A tryptophan in a loop is the most distinctive residue of this site, which also takes in several strands and a scattering of basic side chains. The target was a YdhG-like domain-containing protein from Pseudoxanthomonas, possibly just one domain of it.

Target sequence: MVARGASAAGSGDDVAAFMANCTHPLLAVIEALRVQLKALDPTVGEAIKWNAPSFHTREHFATLHLRDPSVVQLILHRGAKARADALHVDDPESLLTWLGPERATLKFVTLAELQARQLALNAVLRQWIAQV

The starting design was a helical minibinder of 93 residues: SNREELYRIVEDKLEQLRQLLAQLRRAIEENNDEAAEILQYQIDSIIEFINKLLRGEEGERVERFRRELFRLTREYERLMDEHDRRQREREAQ

Here is the predicted structure of the unmutated complex.
């Protein structure tokens, strides 16, 4: 039998395969961030996009960028379609580095850093999701 | 002046980004995954570099640069979406 039953199971299997083969030195940070993003809201799903774990509701809104082994980068974006309404995010702890009006990035190097900023990150992410 | 030099560097990098995006499009159309991977690394680096140059800058010219960078980043994302789609189709064969 040449059929690959696991390949028919959808995005969850793709992410699991990615993680099983991931050699990034900051795996603990990656796993913790994935857990936090998936726990953010019941509508959050996870899939592979741009060769990395990505998180979506109706649209993908956060995608891991793992090319640099010294950092775990998360790119926040607003889906593929142009939006007429402005994105507005209160970010009092300045977690976001803005790359454009609908695109921002966050970087984490240690698990302690991620854990220390968990509440502030959730507040930013919930605002973002509401406007995707 | 220092501002004129900054603007010249940003414009040069935006042109390089346009050229890299054209190369990425061709690599994707040719199903050349190795070239596409190298080009994505280069594009990521140049986008980050431009954003660092513009950080903290203000003015109408800077806002035009930001809008152009955003437009090119959206094009990059569309190319990466197409690349993902082509890879999935090949894996399904």
């Amino acid at each position: 039998m040449v059929a690959r039953g696991a390949s028919a199971a959808g995005s969850g299997d793709d992410v699991a395969a990615f993680m099983a083969n991931c050699t990034h030195p900051l795996l603990a940070v990656i796993e913790a961030l994935r857990v936090q993003l998936k726990a953010l809201d019941p509508t959050v799903g996870e899939a592979i996009k741009w060769n990395a774990p990505s998180f979506h509701t109706r649209e993908h809104f956060a995608t891991l960028h793992l090319r640099d082994p010294s950092v775990v980068q998360l790119i926040l974006h607003r889906g593929a379609k142009a939006r007429a309404d402005a994105l507005h995010v209160d970010d009092p702890e300045s977690l976001l580095t803005w790359l454009g009006p609908e695109r921002a990035t966050l970087k984490f190097v240690t698990l302690a850093e991620l854990q220390a900023r968990q509440l502030a990150l959730n507040a930013v992410l919930r605002q973002w999701i509401a406007q995707v | 002046s220092n501002r004129e030099e900054l603007y010249r560097i940003v414009e040069d990098k935006l042109e390089q980004l346009r050229q890299l995006l054209a190369q990425l499009r061709r690599a994707i159309e040719e199903n050349n995954d190795e070239a596409a991977e190298i080009l994505q690394y280069q594009i990521d680096s140049i986008i980050e570099f431009i954003n660092k140059l513009l950080r903290g800058e203000e003015g109408e010219r800077v806002e035009r640069f930001r809008r152009e960078l955003f437009r090119l980043t959206r094009e990059y994302e569309r190319l990466m979406d197409e690349h993902d789609r082509r890879q999935r189709e090949r894996e399904a064969q």

Every structure and binding outcome here was predicted by computer, and none was measured. At the start, the binder's helix 2 lay against target H65, R67 and L99, while helix 3 ran past target K49, W50 and P101 to R103. Each step mutated the reference, the best design so far, and was compared with it. Mutated positions always belong to the binder.

## Step 1

The mutations were I to R at position 38, F to V at 70 and H to Y at 83. This variant was predicted to bind more strongly, and it became the reference. On helix 3, the smaller V70 kept the contact with target P101 but let go of E102, and Y83 newly grazed target N51. Position 38 had no lasting contact either way. No single mutation could be credited.

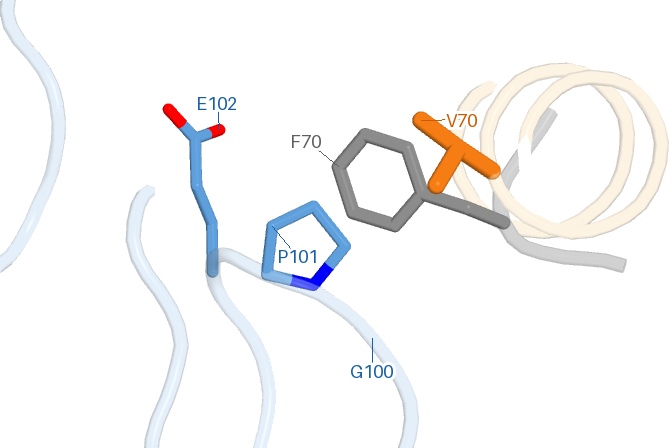
F to V at position 70 near target G100, P101 and E102, with the old side chain gray, the new one orange and target residues blue. Each close-up shows one of several predicted models, with close polar atoms joined by dashes; the text counts only contacts that most of the models share.

## Step 2

What E to R at position 37, N to Q at 51 and Y to D at 76 did, basically, was cut predicted binding sharply. No reliable complex emerged, and the reference stood. Binder N51 had hydrogen-bonded to the backbone of target L99, which a longer amide might not manage, and R37 would have put positive charge near target R67.

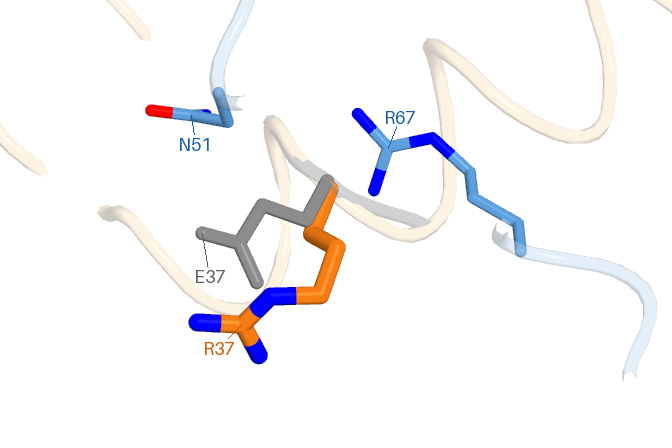
E to R at position 37, overlaid on the earlier pose near target N51 and R67.

## Step 3

Scoring Y to G at position 41, Y to L at 76 and M to G at 80 suggested far better predicted binding, and all three were carried forward. Both tyrosines had only skimmed the target. M80 had rested on target W50, which G80 merely brushed, and binder L24 and Q40 now met that ring instead. Binder N51 gained a hydrogen bond to the backbone of target W98. Together, the smaller residues may have let the helices settle closer.

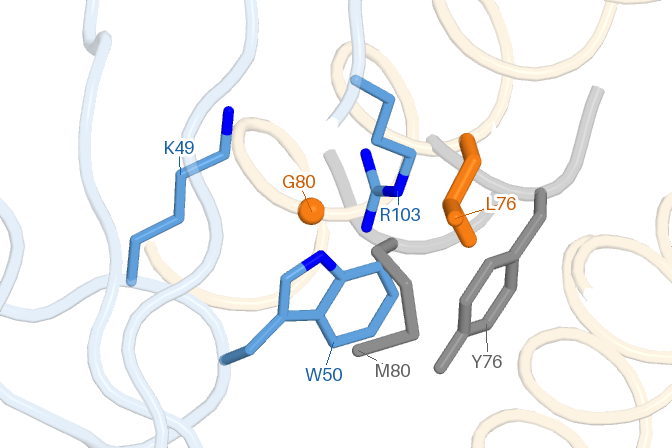
M to G at position 80 and Y to L at 76, with target K49, W50 and R103.

## Step 4

The variant with L to S at position 24, in helix 1, was expected to bind more strongly, and it took over as the reference. Serine largely gave up leucine's contact with target W50. Elsewhere, binder D44 switched its salt bridge from target R67 to R103, and binder E77 gained a hydrogen bond to target H77. Less bulk beside the tryptophan plausibly allowed this adjustment.

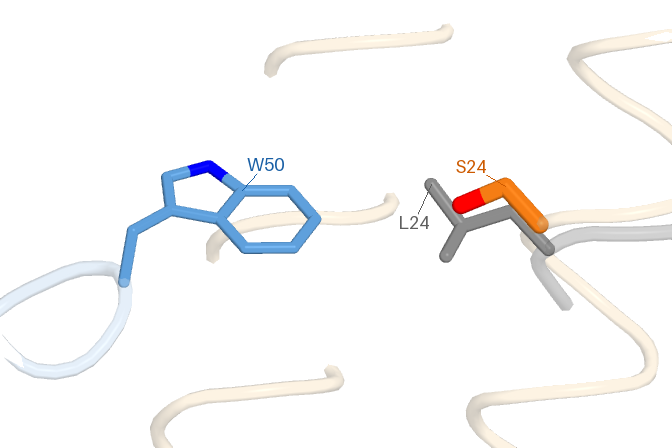
L to S at position 24, beside target W50.

## Step 5

Together, E to W at position 48, L to M at 76 and E to V at 77 greatly reduced predicted binding and were dropped. The complex could not be modelled with confidence. Binder E77 had lain along target H77, G79 and A80 and formed a salt bridge with R103, which valine cannot do. The bulky W48 might also have crowded target L99.

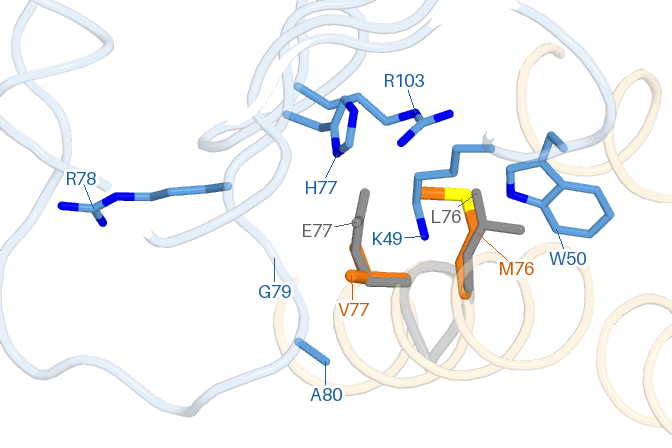
E to V at position 77 and L to M at 76, overlaid on the earlier pose near target W50, H77 and R103.

## Step 6

Scoring A to V at position 36, E to T at 77 and A to Q at 92 suggested far poorer computed binding, so the reference stayed. T77 still touched target G79 and A80 but lost H77 and R103, and binder D44 lost its R103 salt bridge too. V36 added contact with target W50, while Q92 stayed clear. Leaving that arginine without either acid was a plausible cost.

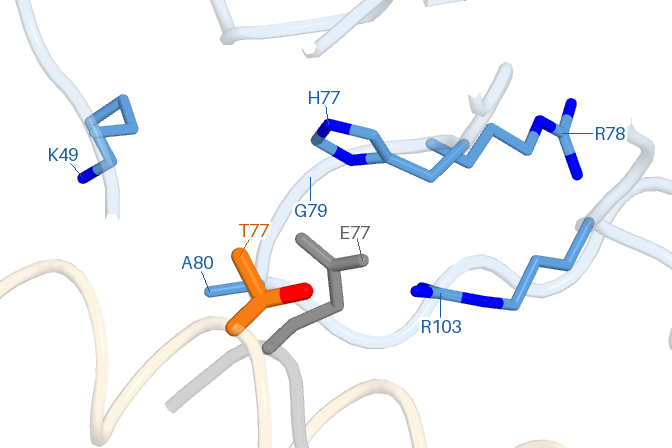
E to T at position 77, with target H77, G79, A80 and R103.

## Step 7

The variant with Q to M at position 40, E to S at 77 and E to N at 91 was predicted to bind much less strongly and was discarded. M40 lay against target W50 and H65 without glutamine's hydrogen bond to the histidine. S77 hydrogen-bonded to the backbone of target G79 but, being short and neutral, gave up H77 and R103. Position 91 stayed off the interface.

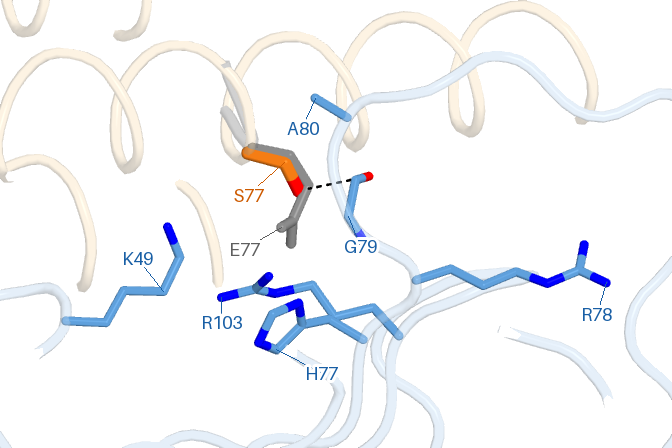
E to S at position 77, with target H77, G79, A80 and R103.

## Step 8

What G to Y at position 80 did, on its own, was reduce predicted binding steeply, and glycine was kept. Tyrosine pressed on target W50 where glycine had left space, and at the other end of the site binder N51 lost target G100. Aromatic contact is often favorable, but here the ring may have propped the helices away from the surface.

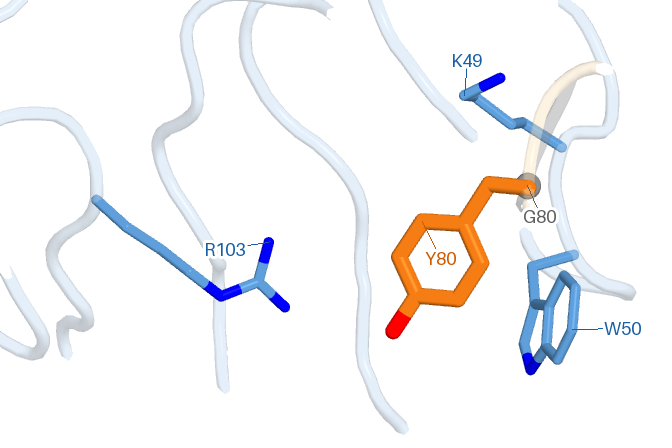
G to Y at position 80, with target K49, W50 and R103.

## Step 9

Scoring Q to K at position 40, E to D at 77 and Q to L at 87 pointed to far poorer modelled binding, and none was kept. D77 retained the salt bridge to target R103 but lost the hydrogen bond to H77. K40 lost its hydrogen bond to target H65 and sat near the like-charged R103, and L87 no longer grazed target N51. Keeping an acid at 77 was not enough in this combination.

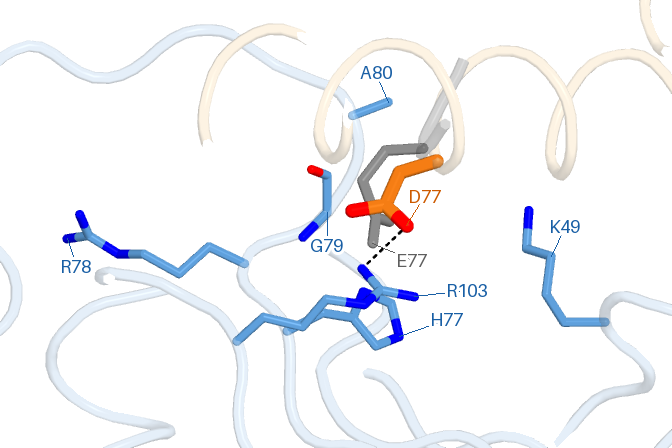
E to D at position 77, with target H77, G79, A80 and R103.

## Step 10

The variant with V to A at position 62, in helix 3, was predicted to bind less strongly, so valine stayed. Neither residue had lasting contact with the target, yet the salt bridges from binder D44 to target R103 and from binder D84 to target K49 disappeared. The effect was presumably indirect, perhaps through the packing of the helices.

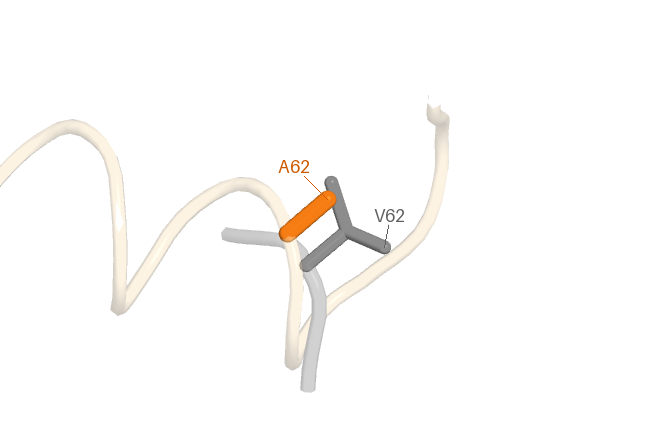
V to A at position 62, with no target residue near enough to draw.

## Step 11

Shortening E to D at position 37, in helix 2, reduced predicted binding heavily and was not adopted. Glutamate had hydrogen-bonded to target N51, whereas aspartate turned to target R67 with a salt bridge and a backbone hydrogen bond. Those contacts looked favorable and did not explain the loss.

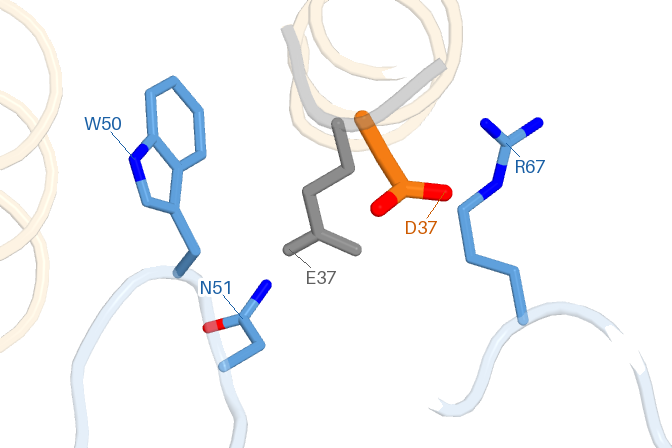
E to D at position 37, with target W50, N51 and R67.

## Step 12

Scoring E to L at position 48, R to I at 78 and G to F at 80 suggested far poorer predicted binding, with no dependable pose, and the reference held. Binder E48 had rested on target L99, and binder R78 on target A80. F80 put a ring back beside target W50, making it a suspect after step 8, though it was not isolated.

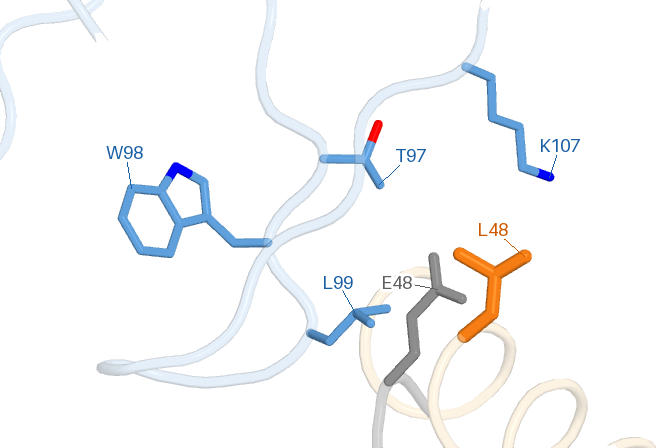
E to L at position 48, with target T97, W98, L99 and K107.

## Step 13

The variant with V to H at position 70, E to H at 77 and A to W at 92 was expected to bind far less strongly and was set aside. Its placement on the target was uncertain. Histidine at 77 removed the charge that paired with target R103, and at 70 it replaced a compact nonpolar contact with target P101. Binder A92 had been off the interface.

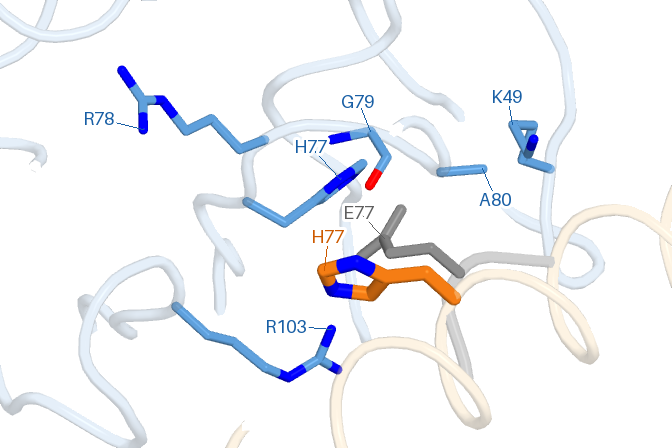
E to H at position 77, overlaid on the earlier pose near target H77, G79, A80 and R103.

## Step 14

What Q to R at position 40 did, basically, was leave predicted binding about as it was, and the reference did not change. Arginine lay along target W50 and H65, without glutamine's hydrogen bond and close to the positive R103. The wider contact may have offset those costs.

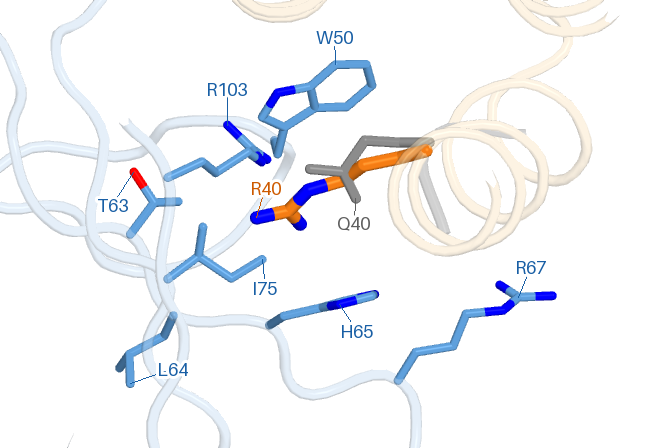
Q to R at position 40, with target W50, H65 and R103.

## Step 15

Scoring E to N at position 37, Q to R at 40 and I to A at 47 suggested better computed binding, and this became the reference. N37 left target N51 to hydrogen-bond with H65 and lie against R67. R40 now hydrogen-bonded to target H65 and the backbone of L64, and the small A47 sat on target L99, which isoleucine had only brushed. Since R40 alone had made little difference, the gain seemed to need at least one of its companions.

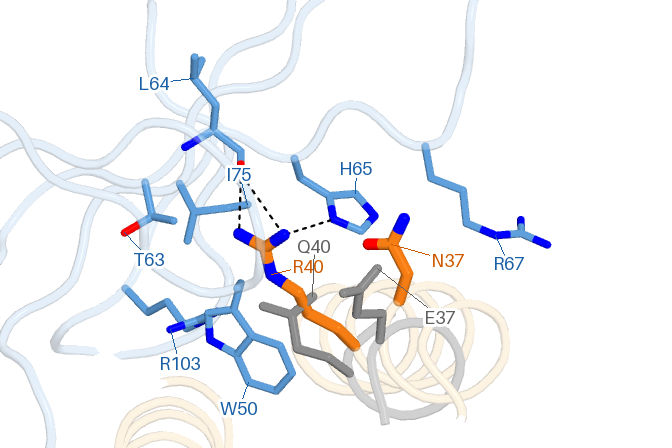
Q to R at position 40 and E to N at 37, with target W50, L64, H65 and R67.

## Step 16

The variant with I to L at position 28, N to D at 51 and D to Y at 84 was predicted to bind much less strongly and was dropped. L28 lost target W50. D51 kept only G100 of the target's W98 to G100 stretch. Y84 spread over target A47, I48 and K49 but gave up the K49 salt bridge and the hydrogen bond to W50's backbone. Any of these losses could have mattered.

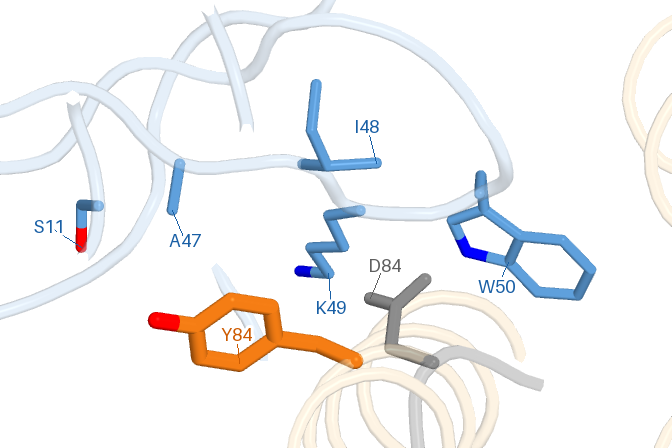
D to Y at position 84, with target A47, I48, K49 and W50.

## Step 17

Combining I to V at position 28, D to Y at 44 and T to I at 73 greatly reduced predicted binding, and the reference stayed. V28 still met target W50, and I73 still met target R103. Y44 covered target H65, I75 and L99 but forfeited the R103 salt bridge, while binder R40 lost its bond to target L64. Trading a small acid for a ring was the likeliest cause.

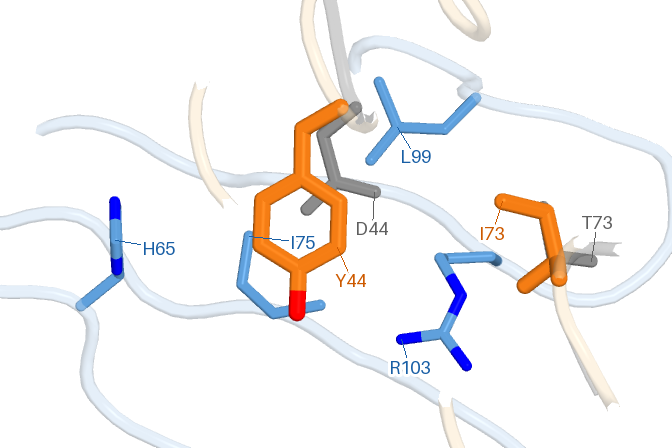
D to Y at position 44 and T to I at 73, with target H65, I75, L99 and R103.

## Step 18

Scoring D to L at position 33, D to K at 44 and R to I at 88 suggested far poorer predicted binding, with no trustworthy complex, and none was kept. Positions 33 and 88 had made little or no contact. K44 would have replaced the salt bridge to target R103 with a like charge, so repulsion was a reasonable suspect.

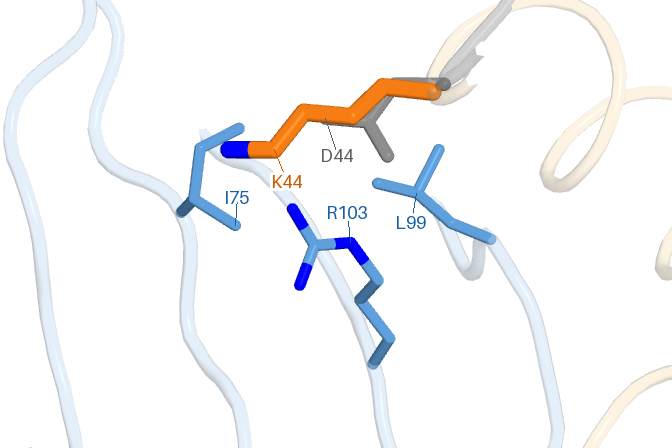
D to K at position 44, overlaid on the earlier pose near target I75, L99 and R103.

## What the target wants

The best design came from step 15 and carried the mutations of steps 1, 3, 4 and 15. It was predicted to bind far better than the start, with a confidently modelled interface.

Final sequence: SNREELYRIVEDKLEQLRQLLAQSRRAIEENNDEAANRLRGQIDSIAEFINKLLRGEEGERVERFRRELVRLTRELERLGDEYDRRQREREAQ

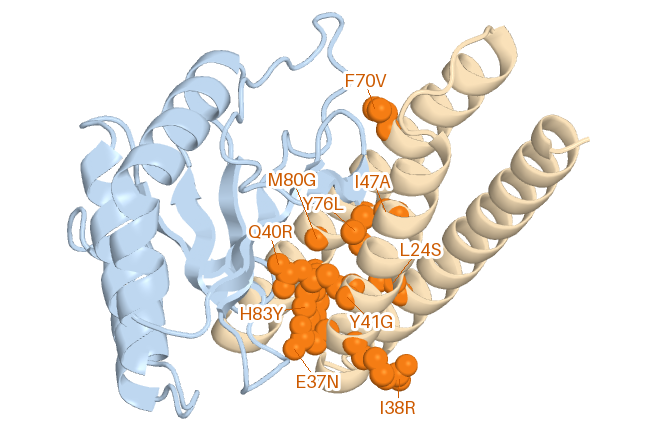
The final complex, with the target pale blue, the binder pale orange and side chains that differ from the start as orange spheres.

The predictions favored acids facing the target's basic residues: binder D44 and E77 at R103, and binder D81 and D84 at K49. Every variant that replaced 44, 77 or 84 fared far worse, although each carried other mutations too.

Around target W50 they favored room, with glycine at binder position 80 and serine at 24, while binder I28, R40, L76 and Y83 supplied the contact. Binder N37 and R40 together offered hydrogen bonds to target H65. Along target L99 to P101, the favored design used compact side chains, binder A47, N51 and V70, with binder R74 pairing with target E102.

The predictions argued against a ring at binder position 80, aspartate at 37 and trimming V62, even though it lay off the interface. More tentatively, they disfavored bulk or positive charge at 44. An added contact was not by itself a sign of better predicted binding.